Scientist: The target is the chaperone modulator CbpM from Pseudomonadota, possibly just one domain of it, and the binder is a nanobody.

Target sequence: MNESIDEPHAYRAEAHYEVTIEHVCLACGTDEQTIEVLVHEGVLDVAGHRPQDWRFDAAALARARRAVRLMRELHVNAAGVALALDLMDE

Starting nanobody: EVQLVESGGGLVQAGGSLRLSCAASGSISNTILMRWYRQAPGKQRELVASIFMDGSINYVDSVKGRFTISRDNAENTLYLQMNSLKPEDTAVYYCWDLGINGDFPSYWGQGTQVTVSS

Structure prediction before any mutation:
């Protein structure tokens, strides 16, 4: 198998859990309560036990922005957006 | 959709400096997270530095104090200033942008080669 023809664009970013809940809130323009509900509903993967200790990777940050945007645009709660995102992931 | 083009790589002697640039095809002022990665031959691509939209910055330990990430929103350009270069810094360096809308996947540049001779 020859790896010389692979495009750099095919490589995925490695998971790095450097993003705090404060970063997520800032990026989403929302409060911690909303992010906590999204974590509880399974929309976001996190490392850590309590919200102040949670760490997110870049994928979770991007998914949070998508989730919050959809909640606002579609007027759905966190459970509704969790279902919508699950369907879009297929 | 963002296209990223890295430049500024080259051959440099150990102890030298290089400044890498990553020109974005669109505005980066609303980009949540941008990063530099590097990949040496036969190794996995590894994180070098991150810069968040609020200006906070993280570096991998091996480059702390030697590398500086920055961005210029007016020029839509991400930079990596690399000082005190070592042969182990030899790699292709990639710019990475998470994107504005939170969609997967992220965006990658095509890379710029940095070679540090002993």
């Amino acid at each position: 198998m020859n790896e010389s023809i692979d495009e750099p664009h095919a490589y995925r970013a490695e998971a790095h859990y450097e993003v705090t809940i404060e970063h997520v809130c800032l990026a989403c323009g929302t409060d911690e309560q909303t992010i906590e509900v999204l974590v509880h509903e399974g929309v976001l993967d996190v490392a850590g036990h309590r919200p102040q200790d949670w760490r997110f990777d870049a994928a979770a940050l991007a998914r949070a922005r998508r989730a919050v945007r959809l909640m606002r645009e579609l007027h759905v709660n966190a459970a509704g957006v969790a279902l919508a995102l699950d369907l879009m992931d297929e | 959709e963002v296209q990223l083009v890295e430049s500024g790589g080259g051959l440099v002697q150990a102890g030298g400096s290089l400044r890498l640039s990553c020109a974005a095809s669109g505005s980066i002022s609303n980009t949540i997270l941008m990063r530099w990665y590097r990949q040496a031959p036969g190794k996995q691509r590894e994180l070098v530095a991150s810069i968040f939209m609020d200006g906070s910055i993280n570096y991998v330990d091996s480059v702390k104090g030697r590398f500086t990430i920055s961005r210029d929103n007016a020029e839509n350009t991400l930079y990596l200033q690399m000082n005190s270069l070592k042969p182990e810094d030899t790699a292709v360096y990639y710019c990475w942008d998470l994107g504005i809308n939170g969609d997967f996947p992220s965006y990658w540049g095509q890379g710029t080669q940095v070679t540090v001779s002993s």

Where is the site?

Colleague: It spans a target loop carrying Glu18 and Val19, a helix with His23, Leu26 and Ala27, and a helical stretch from Ala58 to Arg69. Numbering runs sequentially along each chain, with no antibody scheme. All structures and binding effects here are computed, not observed. Each step swaps binder residues in the template, the best design so far.

Scientist: Does N101D, in CDR3, weaken or strengthen the association?

Colleague: It is predicted to strengthen it, so Asp101 enters the template. Asn101 makes a backbone hydrogen bond to the target's Arg69, whereas Asp101 only grazes that residue. The contacts don't explain the gain, though a negative charge near arginines may help.

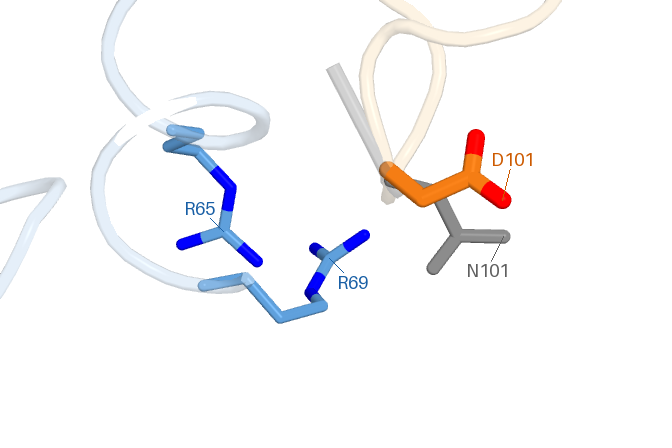
N101D near target Arg65 and Arg69, with the old side chain gray, the new one orange and target residues blue. The close-ups each come from a single predicted structure, whose polar contacts are dashed; the description keeps to bonds found in a majority of the models.

Scientist: Does M53F, in CDR2, make the binder stick better?

Colleague: No, predicted binding is worse, and Met53 stays. Methionine rests on the target's Leu26 and Ala27, phenylalanine only on Leu26. The binder's Asp54 trades Leu26 for a hydrogen bond to His23, and its Ile32 loses Leu61. A rigid ring may fit this helix less well than a flexible chain.

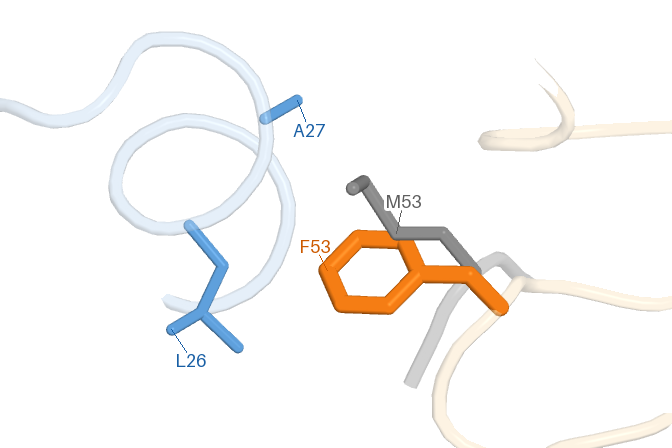
M53F beside target Leu26 and Ala27.

Scientist: If we introduced S50Y, should we expect improvement?

Colleague: No, expect a steep decline. Ser50 in CDR2 hydrogen-bonds to the target's Glu18, as does the binder's Asn58, while its Arg35 adds a salt bridge. With tyrosine, no reliable pose emerges. It keeps a hydroxyl, but is probably too bulky for that polar cluster.

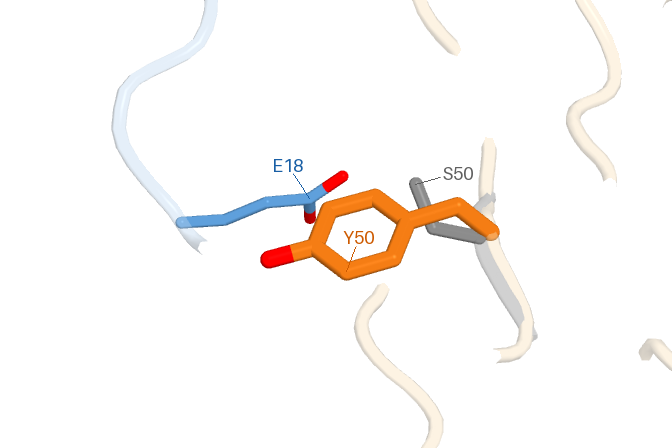
S50Y near target Glu18, with the variant laid onto the earlier pose.

Scientist: Which way does F52L, also in CDR2, move the association?

Colleague: It greatly weakens it in the prediction. Leucine touches the same target residues as Phe52, namely Glu18, Val19 and His23, but the pose shifts and the binder's Asp54 trades Leu26 for His23. Hydrophobicity alone seems insufficient, and the ring's shape may matter.

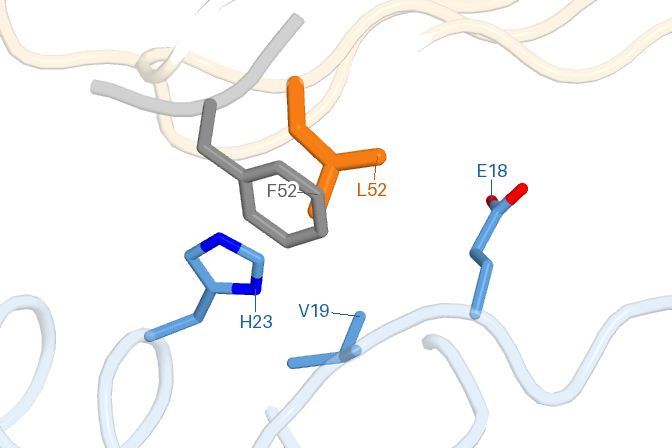
F52L against target Glu18, Val19 and His23.

Scientist: Would F52S make it stick better?

Colleague: No, modelled binding is far worse, with no trustworthy pose. Serine presumably cannot fill the space the ring occupies against the target's loop and His23.

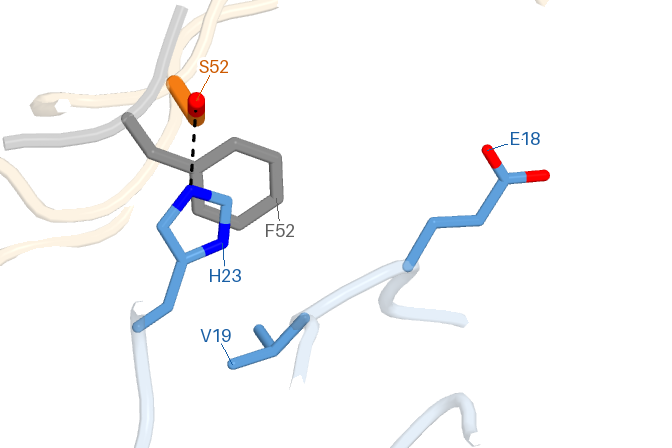
F52S with target Glu18, Val19 and His23.

Scientist: Should we expect F52W to improve it?

Colleague: No, expect a large decline, again without a dependable pose. Tryptophan is aromatic but larger, which suggests a close fit in this spot. The template keeps Phe52.

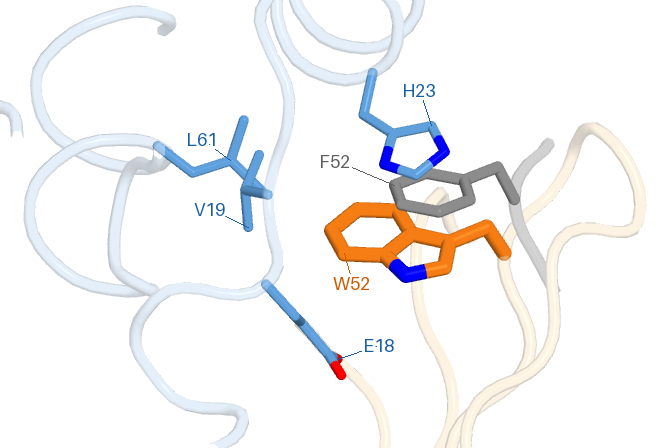
F52W with target Glu18, Val19, His23 and Leu61.

Scientist: Does F52R/L98S/D101I weaken or strengthen the association?

Colleague: The prediction is far weaker, and no convincing pose forms. These swaps remove the ring, the CDR3 leucine lying against the target's Ala58 and Leu61, and the negative charge near Arg69. Losing Phe52 might suffice, but their effects can't be separated.

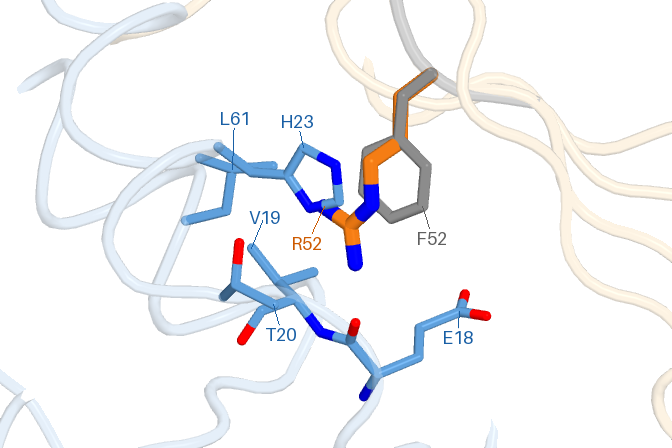
F52R near target Glu18, Val19, Thr20, His23 and Leu61, with the variant laid onto the earlier pose.

Scientist: Does I32L, in CDR1, help it stick?

Colleague: Yes, computed binding improves, and Leu32 joins the template. Isoleucine contacts the target's Ala27, Leu61 and Arg65, while leucine keeps only the last two. The contacts don't account for the gain, but leucine's different branching may sit more comfortably there.

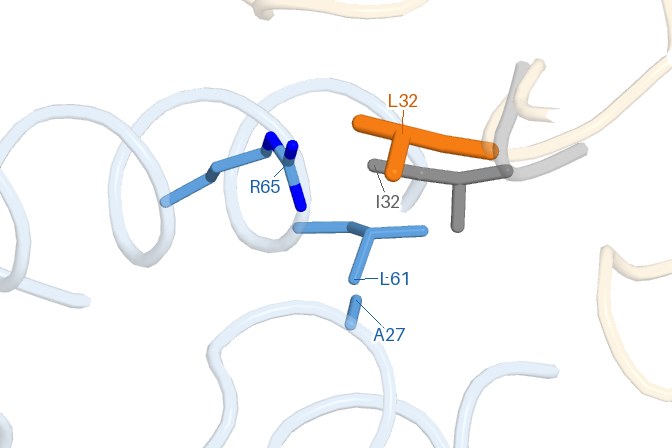
I32L among target Ala27, Leu61 and Arg65.

Scientist: With D101S, should we expect a better binder?

Colleague: No, expect a decline. In the current template, Asp101 forms a salt bridge with the target's Arg69. Serine offers only a backbone hydrogen bond, as asparagine did. Both neutral residues fare worse than aspartate, which points to charge, and Asp101 stays.

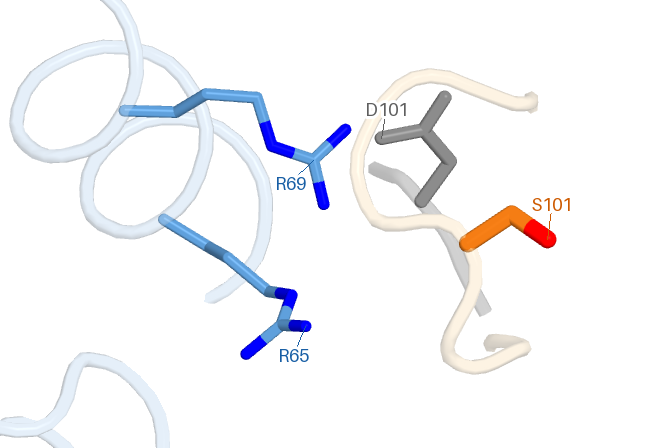
D101S near target Arg65 and Arg69.

Scientist: What does I100D/F104L/S106A, all in CDR3, do to the association?

Colleague: It is predicted to strengthen it, and all three swaps carry forward. Asp100 keeps isoleucine's backbone hydrogen bond to the target's Arg65, and the binder's Leu32 now reaches Ala27. Positions 104 and 106 make no lasting target contact before or after. More negative charge beside the arginines is a plausible reason, but no single swap can take the credit.

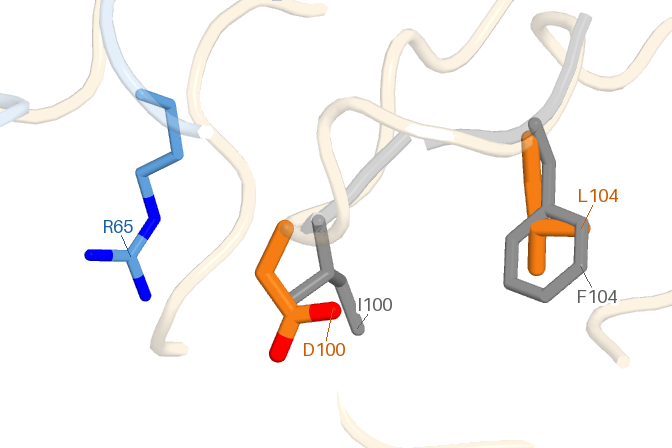
I100D and F104L, shown with target Arg65.

Scientist: On this template, does M53F make it stick better?

Colleague: No, predicted binding again worsens. This time phenylalanine keeps both of methionine's target contacts, Leu26 and Ala27. However, the binder's Leu32 loses Ala27, Asp54 loses Leu26, and Leu98 loses Leu61. In both backgrounds the ring appears to disturb neighbouring packing, so Met53 remains.

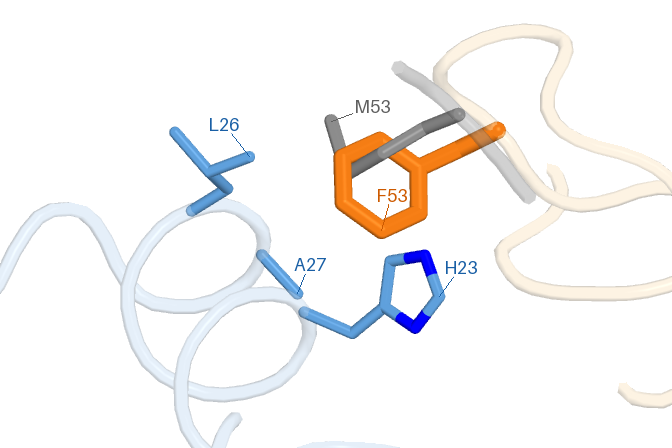
M53F beside target His23, Leu26 and Ala27.

Scientist: If we introduced G102D in CDR3, should we expect a gain?

Colleague: No, expect a decline. Gly102 lightly brushes the target's Ala62, Arg65, Arg66 and Arg69, and aspartate brushes only Arg66. The pose moves, and the binder loses Met53's contact with Leu26, Asp100's hydrogen bond to Arg65 and Asp103's packing against Arg66. Negative charge apparently doesn't help everywhere on this loop.

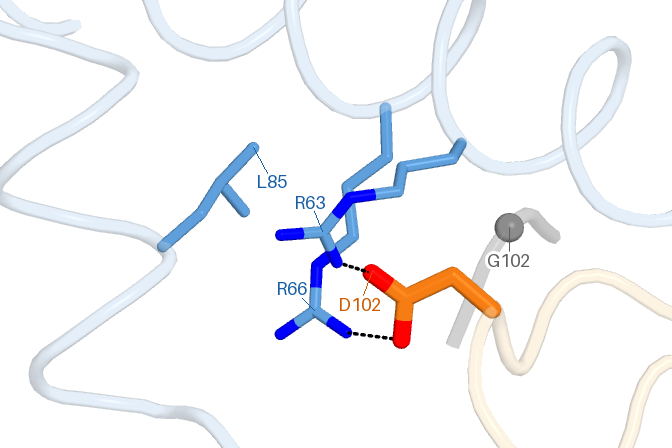
G102D with target Arg63, Arg66 and Leu85, the old binder laid onto the new pose.

Scientist: Does F52I weaken or strengthen the association?

Colleague: It sharply weakens the modelled association. Phe52 now lies against the target's His23 and Leu61, whereas isoleucine touches Glu18 and His23. The binder's Leu33 gains contact with Glu18, but Asn58 loses its hydrogen bond there, and Asp54 again trades Leu26 for His23. Like leucine, isoleucine seems a poor stand-in for the flat ring.

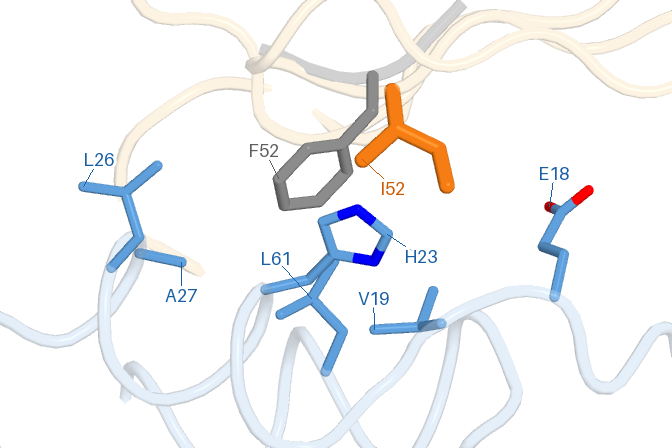
F52I among target Glu18, Val19, His23, Leu26, Ala27 and Leu61.

Scientist: Would G102S make the binder stick better?

Colleague: No, computed binding is worse. Serine settles against the target's Arg66, which glycine only skims, but the binder's Asp103 loses its packing there. Even a small side chain may get in its neighbour's way.

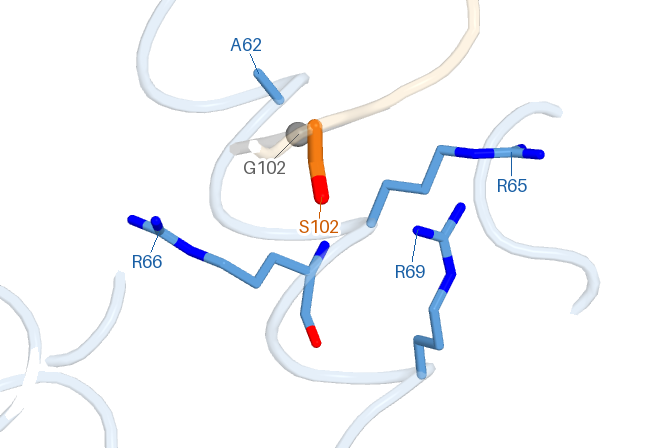
G102S near target Ala62, Arg65, Arg66 and Arg69.

Scientist: Should we expect improvement from G102F?

Colleague: No, expect a decline. The ring lies against the target's Arg66 and Arg69, but the binder's Asp103 loses its packing on Arg66, Asp100 its hydrogen bond to Arg65, and Arg35 its contact with His16. Charged, small and aromatic replacements all disrupt Asp103's packing, so the loop probably needs glycine's compactness or backbone freedom.

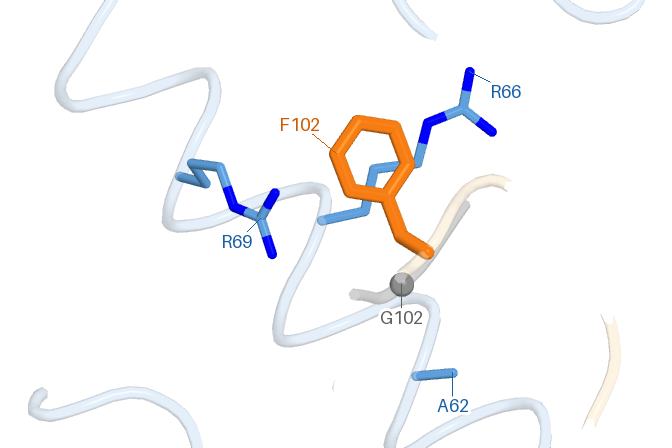
G102F near target Ala62, Arg66 and Arg69.

Scientist: Is the association weaker or stronger with F52N/D54M/G102Y?

Colleague: Far weaker by prediction, with no credible pose, so the template stands. The swaps replace the ring against the target's His23 and Leu61, the aspartate against Leu26, and the glycine beside the arginines. Other swaps at 52 and 102 are unfavorable alone, but D54M's share is unknown.

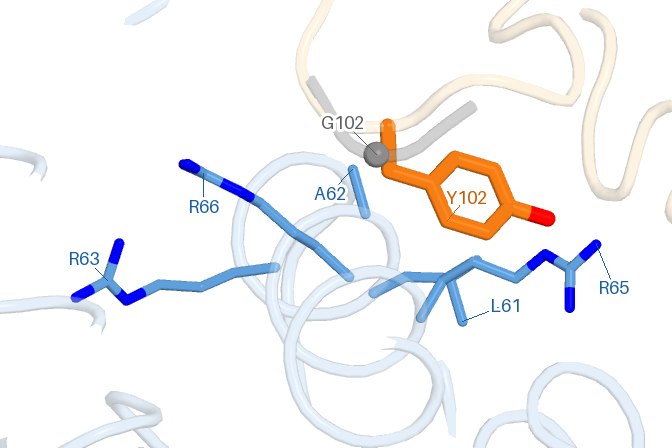
G102Y near target Leu61, Ala62, Arg63, Arg65 and Arg66, with the variant laid onto the earlier pose.

Scientist: Which design comes out best overall?

Colleague: The one carrying I32L/I100D/N101D/F104L/S106A. It is predicted to bind far better than the start, with moderate confidence in the modelled interface.

Final nanobody: EVQLVESGGGLVQAGGSLRLSCAASGSISNTLLMRWYRQAPGKQRELVASIFMDGSINYVDSVKGRFTISRDNAENTLYLQMNSLKPEDTAVYYCWDLGDDGDLPAYWGQGTQVTVSS

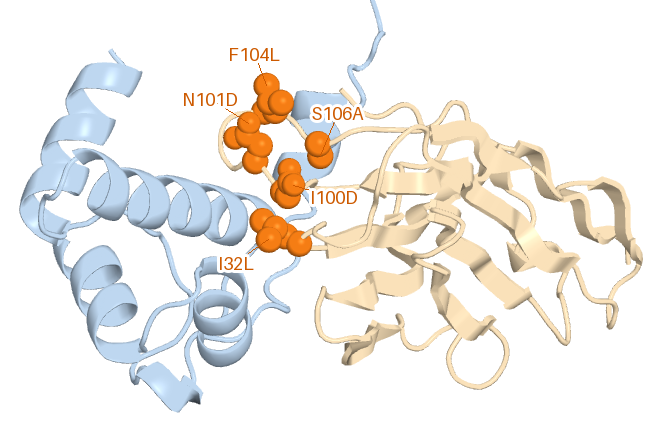
The final complex, with the target pale blue, the binder pale orange and side chains that differ from the start as orange spheres.

Scientist: So what does this target want from a binder?

Colleague: The predictions favor a closely fitted hydrophobic centre with complementary polar groups on either side. In the centre, the binder's Phe52 meets His23 and Leu61, flexible Met53 covers Leu26 and Ala27, and Leu32 reaches Ala27, Leu61 and Arg65. Trp96 and Leu98 rest on Ala58, though neither is varied alone.

On one side, the target's Glu18 pairs with the binder's Arg35, Ser50 and Asn58. On the other, its arginines suit an acidic CDR3: Asp101 forms a salt bridge with Arg69, Asp103 with Arg66 and Arg69, and Asp100 makes a backbone hydrogen bond to Arg65.

The predictions argue against replacing Phe52, putting a bulky residue at 50 or a phenylalanine at 53, removing the charge at 101, or adding a side chain at Gly102.